# Designing an antibody Fv against an Agathobaculum S-layer homology domain-containing protein

Target sequence: MKKKLLMRLAAAALAVGMCLSSAGASYFTDVSPNSWYYGAAMECASYGLMNGYDDGSFRPNANVTRAECAQILSNINPEWRAEIIYYDVDSSKWYRNVVSHYGTYMGGTYTDTKHTTPFGYREYFYPNRACTREDFVYGVGNVIGISTDNNYSYFDDWVSINPNYIDVINAMRMYGIVNGDGTGMHGKFNPKKTITRAEVAQILCNLIEVAEN

Starting Fv: VH: DVQLQESGPSLVKPSQTLSLTCSVTGDSIRFGFWSWIRKFPGNRLEYMGYVYNKGKTYYNPSLKSRISITRDTSKNQYYLDLNSVTTEDTATYYCANFDRGYWGQGTLVTVSA VL: DIVLTQSPATLSVTPGNSVSLSCRASQSIDYALHWYQQKSHESPRLLIKYASRLLSGIPSRFSGSGSGTDFTLSINSVETEDFGMYFCQQFGSDPPTFGGGTKLEIK

The site spans a target loop from Asp149 to Tyr154, helical residues including Trp158, Asp167 and Arg173 to Tyr175, the loop bearing Met185 and His186, and the C-terminal end around Val210. Binder residues are labelled VH or VL and numbered sequentially along each chain, not by an antibody scheme.

All structures and binding outcomes here are computed, not measured. Each round mutates the parent, meaning the best design so far.

## Round 1

VH Phe31→Tyr/Phe98→Leu/Asp99→Ala is made on the starting design. Phe31 rests against target Tyr175 and Val210, and Phe98 grazes target Tyr152. Asp99 hydrogen-bonds to target Ser153, contacts Met174 and makes a backbone hydrogen bond with Tyr152.

This mutant is flagged as probably tighter than the start, and becomes the parent. VH Tyr31 and Leu98 keep their predecessors' contacts, while Ala99 retains the backbone bond and lies against target Tyr152 and Ser153. Removing a partly buried charge may help, but no mutation is tested alone.

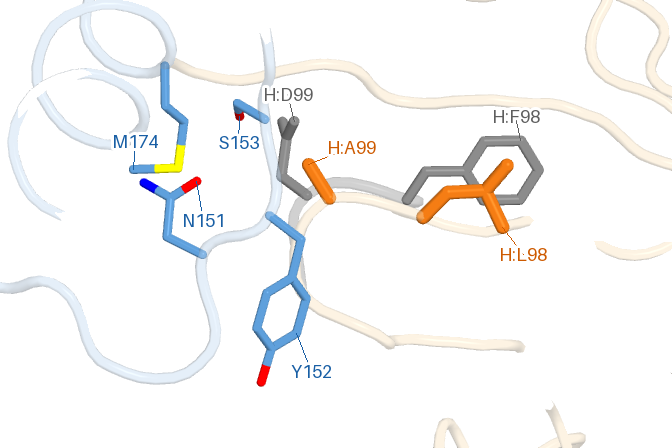
VH Asp99→Ala/Phe98→Leu beside target Asn151, Tyr152, Ser153 and Met174, with old side chains gray, new ones orange and target residues blue. The close-ups each come from a single predicted structure, whose polar contacts are dashed; some don't hold up in repeat predictions, and the text doesn't count them.

## Round 2

The mutations are VH Tyr31→Phe/Leu98→Tyr. Tyr31 lies against target Tyr175 and Val210, and Leu98 just reaches target Tyr152.

After this change, predicted affinity is much lower, and the parent stays. The model cannot place the Fv reliably. Since the starting design docks with VH Phe31, suspicion falls more on Tyr98, which may be too bulky or polar here.

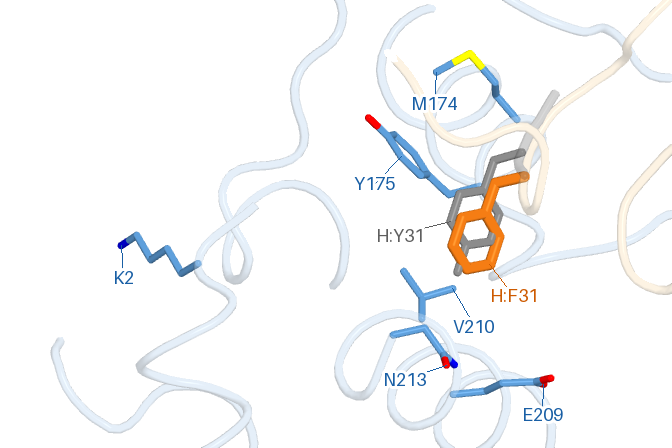
VH Tyr31→Phe with target Met174, Tyr175, Val210 and their neighbours.

## Round 3

In VH Arg30→Lys/Tyr52→Ala, the original arginine brushes target Asn213. The tyrosine hydrogen-bonds to target Asn179 and to both the side chain and backbone of Arg173.

Think of this pair as a large predicted downgrade to binding; it is dropped. No dependable complex emerges. Removing a ring is more drastic than exchanging positive residues, so VH Ala52 is the likelier cause.

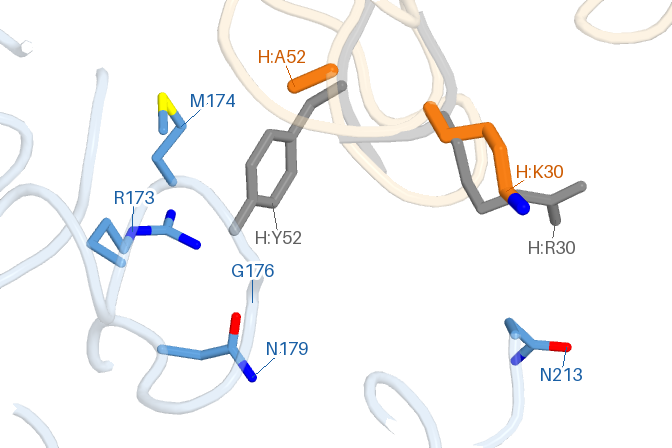
VH Tyr52→Ala/Arg30→Lys with target Arg173, Met174, Gly176, Asn179 and Asn213.

## Round 4

VH Tyr50→Trp/Asn53→Trp enlarges two CDR-H2 residues. Tyr50 lies against target Met185 and hydrogen-bonds to its backbone, while Asn53 bonds to the backbone of target Met174 and Tyr175.

The mutant is classified as strongly affinity-reducing in the prediction, and the parent is kept. Its binding mode is uncertain. Either tryptophan could crowd the target backbone or fail to replace the original hydrogen bonding.

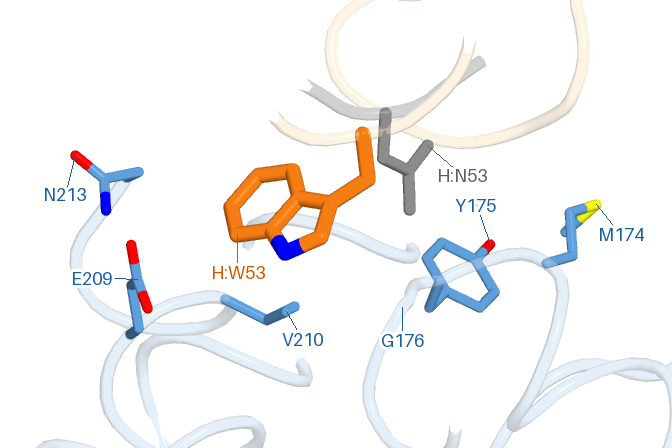
VH Asn53→Trp with target Met174, Tyr175, Gly176 and nearby C-terminal residues.

## Round 5

VH Tyr52→Phe/Asn53→Leu removes polar groups. Tyr52 hydrogen-bonds to target Arg173 and Asn179, and Asn53 to the backbone of target Met174 and Tyr175.

The model's output is improved binding, making this the new parent. Those hydrogen bonds disappear, and both new residues touch only lightly around target Gly176. VH Tyr50 gains contact with target His186, while VH Ala99 loses its backbone bond to target Tyr152. The contacts do not readily explain the gain; perhaps the lost bonds scarcely repaid the cost of shedding water.

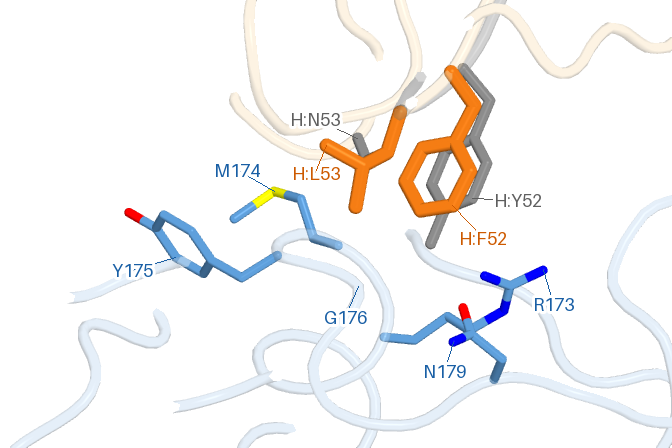
VH Tyr52→Phe/Asn53→Leu with target Arg173 through Gly176 and Asn179.

## Round 6

This round makes VH Tyr50→Asn/Leu53→Phe. Tyr50 contacts target Met185 and His186 and bonds to the Met185 backbone; Leu53 skims target Tyr175 and Gly176.

The pair is flagged as probably far looser than the parent, and is discarded. The Fv shifts, and VH Phe33 leaves target Arg173. VH Asn50 only grazes target Met185, and VH Phe53 sits lightly against target Tyr175 and Glu209. Asparagine is probably too short to replace the tyrosine, though Phe53 may contribute.

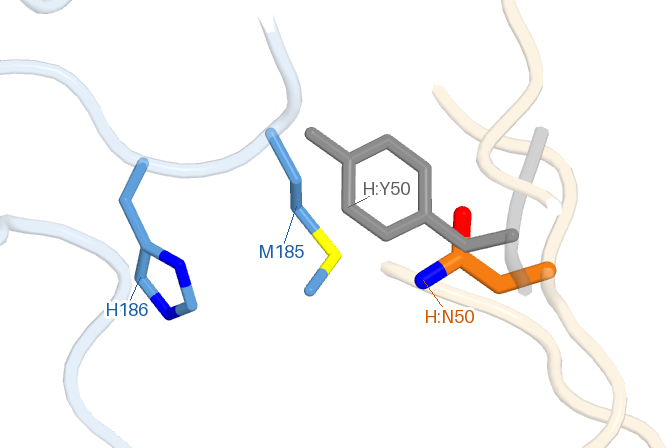
VH Tyr50→Asn with target Met185 and His186.

## Round 7

VH Tyr50→Pro/VL Lys49→Tyr alters both chains. VH Tyr50 engages target Met185 and His186, and the framework residue VL Lys49 forms a salt bridge with target Asp167.

With these mutations, computed affinity falls sharply, so the parent stands. No trustworthy placement is found. Proline cannot supply the ring or hydroxyl and may distort the strand, while tyrosine cannot form the salt bridge. Either could account for the loss.

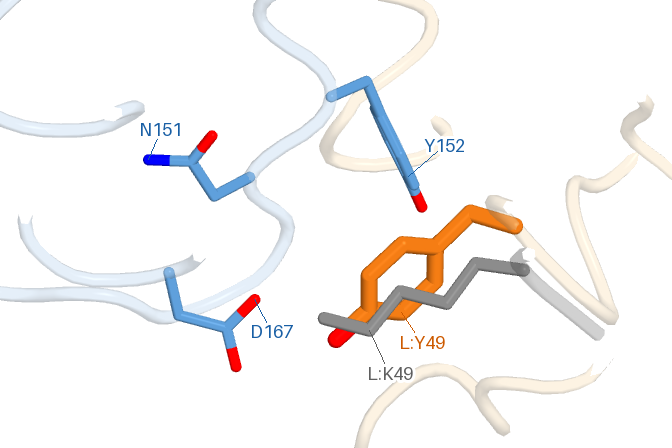
VL Lys49→Tyr laid onto the parent's pose, with target Asn151, Tyr152 and Asp167.

## Round 8

The mutations are VH Leu98→Thr/VL Tyr50→Phe. VH Leu98 lightly touches target Tyr152. VL Tyr50 lies against target Trp158 and hydrogen-bonds to Asn170.

This amounts to a major downgrade in modelled binding, and neither mutation is kept. The docking is unreliable. Phenylalanine lacks the hydroxyl needed for the bond to target Asn170, and a polar, branched threonine might unsettle the base of CDR-H3.

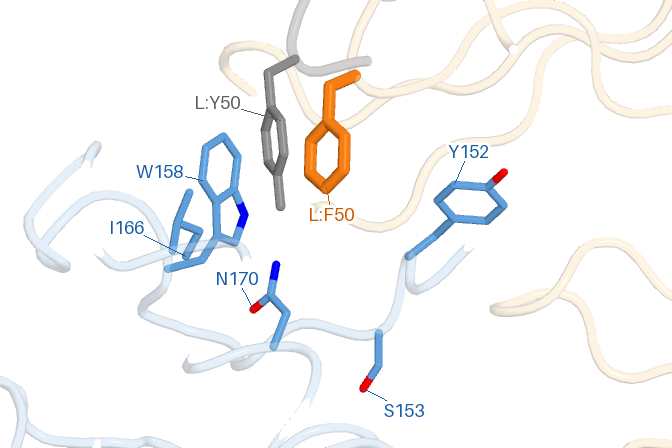
VL Tyr50→Phe with target Tyr152, Ser153, Trp158, Ile166 and Asn170.

## Round 9

VH Tyr50→Val/Ala99→Thr introduces two beta-branched residues. Tyr50 holds target Met185 and His186. In this parent, Ala99 contacts target Met174 and makes a backbone hydrogen bond with Asn151.

The prediction classes this mutant as strongly affinity-reducing, leaving the parent in place. The complex is again poorly defined. Every replacement of VH Tyr50 so far has fared badly, which suggests that its ring and hydroxyl matter, but each came with another mutation. Here VH Thr99 might also crowd the target loop.

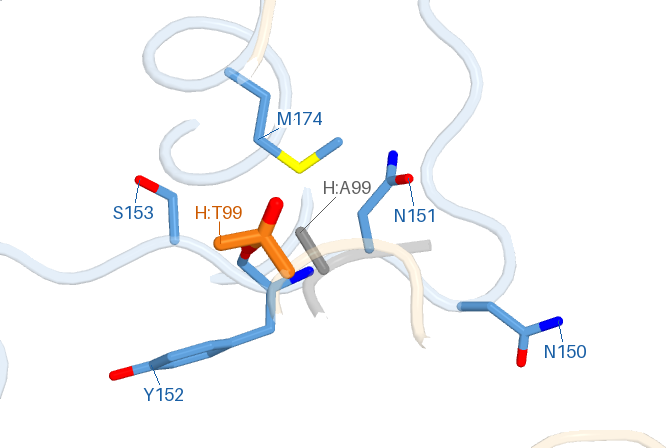
VH Ala99→Thr with target Asn150 through Ser153 and Met174.

## Round 10

VH Phe52→Thr/Leu98→Tyr is combined with VL Asp30→Glu. VH Phe52 skims target Arg173, Met174, Gly176 and Asn179, and VH Leu98 grazes target Tyr152. VL Asp30 contacts target Val159.

The model reports severely impaired binding, and the parent is retained. No convincing arrangement results. The mutant repeats two features of earlier losses, a small residue at VH 52 and tyrosine at VH 98, so it says little about VL Glu30.

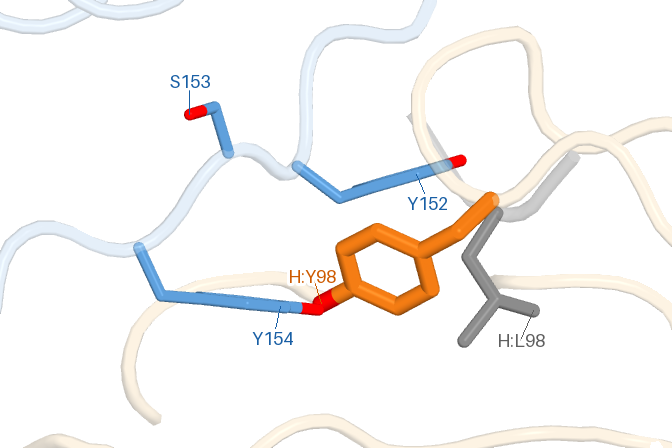
VH Leu98→Tyr laid onto the parent's pose, with target Tyr152, Ser153 and Tyr154.

## Round 11

VH Tyr31→Trp/Leu98→Phe enlarges the residue on target Tyr175 and Val210, and restores the starting residue where Leu98 brushes target Tyr152.

This pair is flagged as probably looser than the parent, and is not carried forward. VH Trp31 keeps both contacts and also reaches target Lys2 and Asn213, while VH Phe98 still only brushes target Tyr152. The contacts do not explain the decline, and touching more of the target does not guarantee a better prediction.

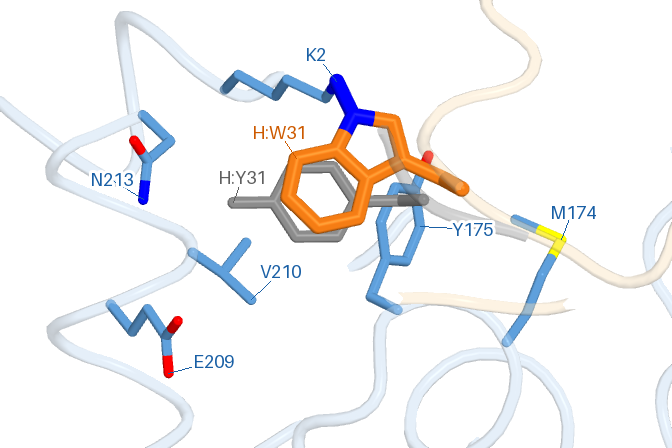
VH Tyr31→Trp with target Lys2, Tyr175, Val210, Asn213 and their neighbours.

## Round 12

VH Tyr31→Glu/VL Phe91→Ser replaces two aromatics. VH Tyr31 covers target Tyr175 and Val210, and VL Phe91 lies against target Trp158.

After these mutations, expected affinity is far lower, and the parent is unchanged. The Fv has no well-supported position. Both hydrophobic patches probably lose their cover, and VH Glu31 would bring a negative charge near target Glu209.

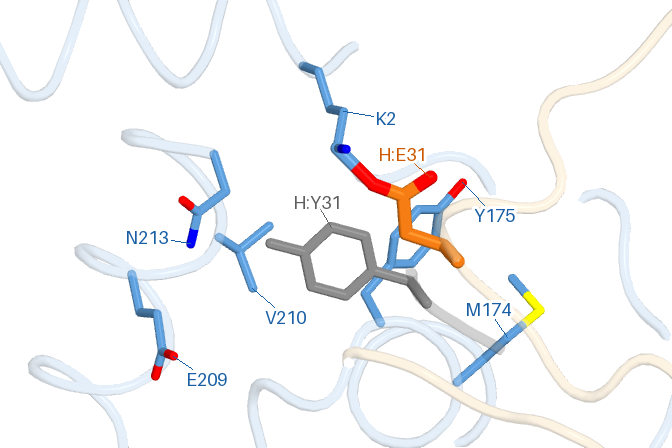
VH Tyr31→Glu with target Tyr175, Glu209, Val210 and their neighbours.

## Round 13

VL Asp30→His/Ala32→Gly changes CDR-L1, where Asp30 contacts target Val159 and Ala32 contacts target Trp158.

Think of this pair as a predicted upgrade to binding; it becomes the parent. VL His30 stays on target Val159, and VL Gly32 touches target Trp158 only faintly. VL Tyr50 gains target Ile166, and VL Phe91 gains target Ser153. Histidine may suit the nonpolar valine better than a carboxylate does, and glycine may let neighbouring rings settle closer.

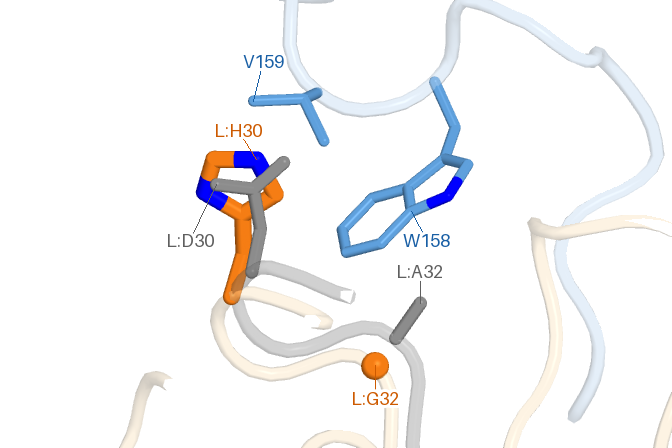
VL Asp30→His/Ala32→Gly with target Trp158 and Val159.

## Round 14

In VL Tyr31→Arg/Asp94→Ser, the original tyrosine rests on target Trp158. The aspartate contacts target Met185, hydrogen-bonds to its backbone and lies near the like-charged target Asp156.

The mutant's predicted class is affinity-enhancing, and it takes over as parent. VL Arg31 only skims target Trp158. VL Ser94 keeps the contact with target Met185, losing both the hydrogen bond and the charge clash. Relief of repulsion is a plausible reason, though both mutations make VL less negative and their effects are not separated.

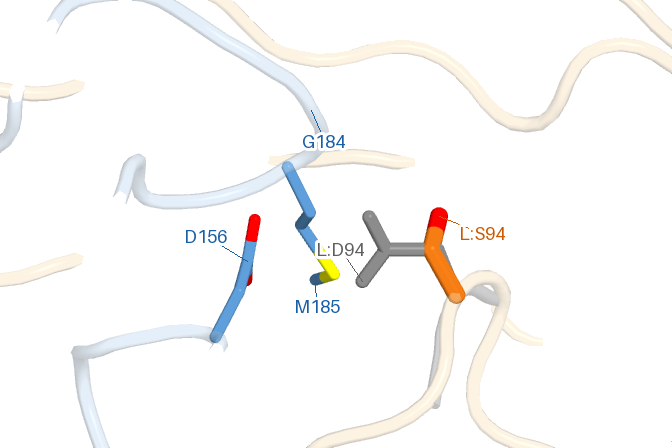
VL Asp94→Ser with target Asp156, Gly184 and Met185.

## Round 15

VL Gly92→His/Ser93→Gly changes CDR-L3. Gly92 grazes target Trp158, and Ser93 has no consistent target contact.

The model returns essentially unaltered binding, so the parent stays. VL His92 hydrogen-bonds to target Trp158, and VL Gly93 remains out of contact. VL Lys49 loses a hydrogen bond to target Asn151, which may offset the gain.

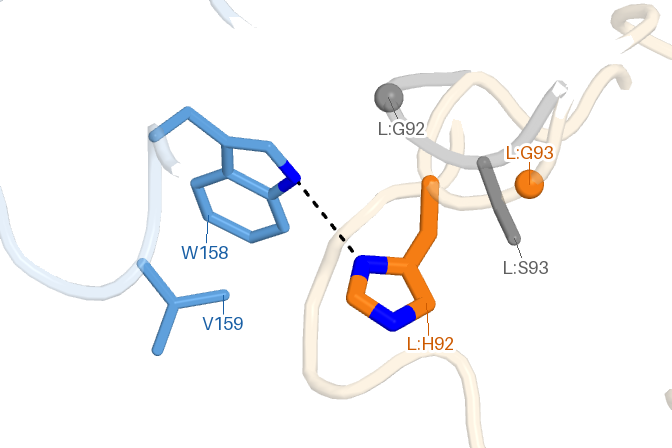
VL Gly92→His/Ser93→Gly with target Trp158 and Val159.

## Round 16

VH Gly101→Asp is combined with VL Gly92→His/Ser93→Gly. VH Gly101 lightly touches target Asn151, VL Gly92 grazes target Trp158, and VL Ser93 makes no lasting contact.

This mutant is flagged as probably tighter than the parent, and is adopted. VL His92 again bonds to target Trp158, and VH Lys54 loses its salt bridge with target Glu209. Comparison with round 15 credits VH Asp101, at least alongside the VL pair. It still only grazes target Asn151, so direct contacts do not explain the gain; it may steady CDR-H3.

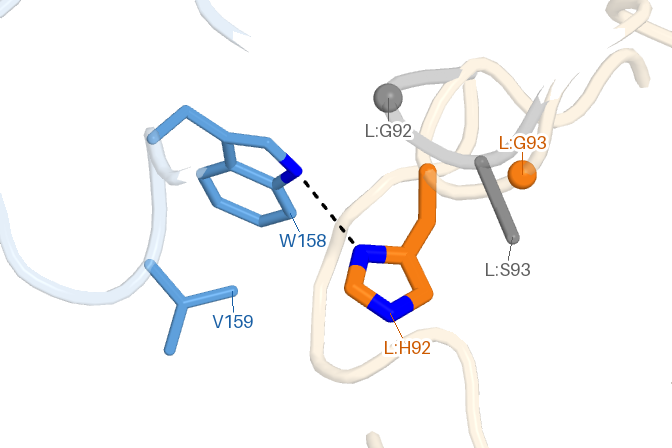
VL Gly92→His/Ser93→Gly with target Trp158 and Val159.

## The final design

The best design comes from round 16 and also carries the mutations of rounds 1, 5, 13 and 14. It is predicted to bind far better than the start, with a confidently modelled interface.

Final Fv: VH: DVQLQESGPSLVKPSQTLSLTCSVTGDSIRYGFWSWIRKFPGNRLEYMGYVFLKGKTYYNPSLKSRISITRDTSKNQYYLDLNSVTTEDTATYYCANLARDYWGQGTLVTVSA VL: DIVLTQSPATLSVTPGNSVSLSCRASQSIHRGLHWYQQKSHESPRLLIKYASRLLSGIPSRFSGSGSGTDFTLSINSVETEDFGMYFCQQFHGSPPTFGGGTKLEIK

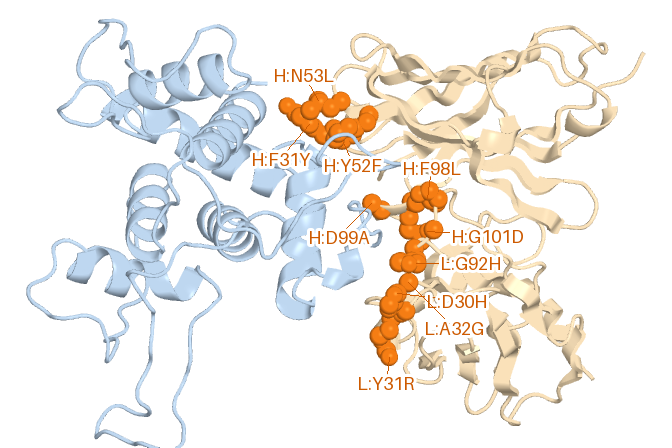
The whole final complex, with the target pale blue, the binder pale orange and side chains that differ from the start as orange spheres.

## What this target wants

The predictions favor aromatic cover on the target's hydrophobic patches. VH Tyr31 covers target Tyr175 and Val210, and VH Phe33 meets target Tyr154, Arg173 and His186. VH Tyr50 holds target Met185 by ring contact and a hydrogen bond to its backbone. Target Trp158 is surrounded by VL His30, Tyr50, Phe91 and His92.

Along the target loop from Asp149 to Tyr154, the predictions favor leucine at VH 98 and a small alanine at VH 99, followed by Arg100 and Asp101. Polar contacts retained from the start include VH Gly32 to the backbone of target Met174, VL Tyr50 to target Asn170, and the salt bridge from VL Arg53 to target Asp167. Phenylalanine and leucine serve at VH 52 and 53 without the original hydrogen bonds.

The predictions disfavor replacing VH Tyr50, shrinking VH 52, placing a large ring at VH 53 or tyrosine at VH 98, and making VH 31 or VL 91 small or acidic. They also lean against aspartate at VL 30 and VL 94, the latter close to target Asp156. Because mutations were made in groups, these single-position preferences remain inferences.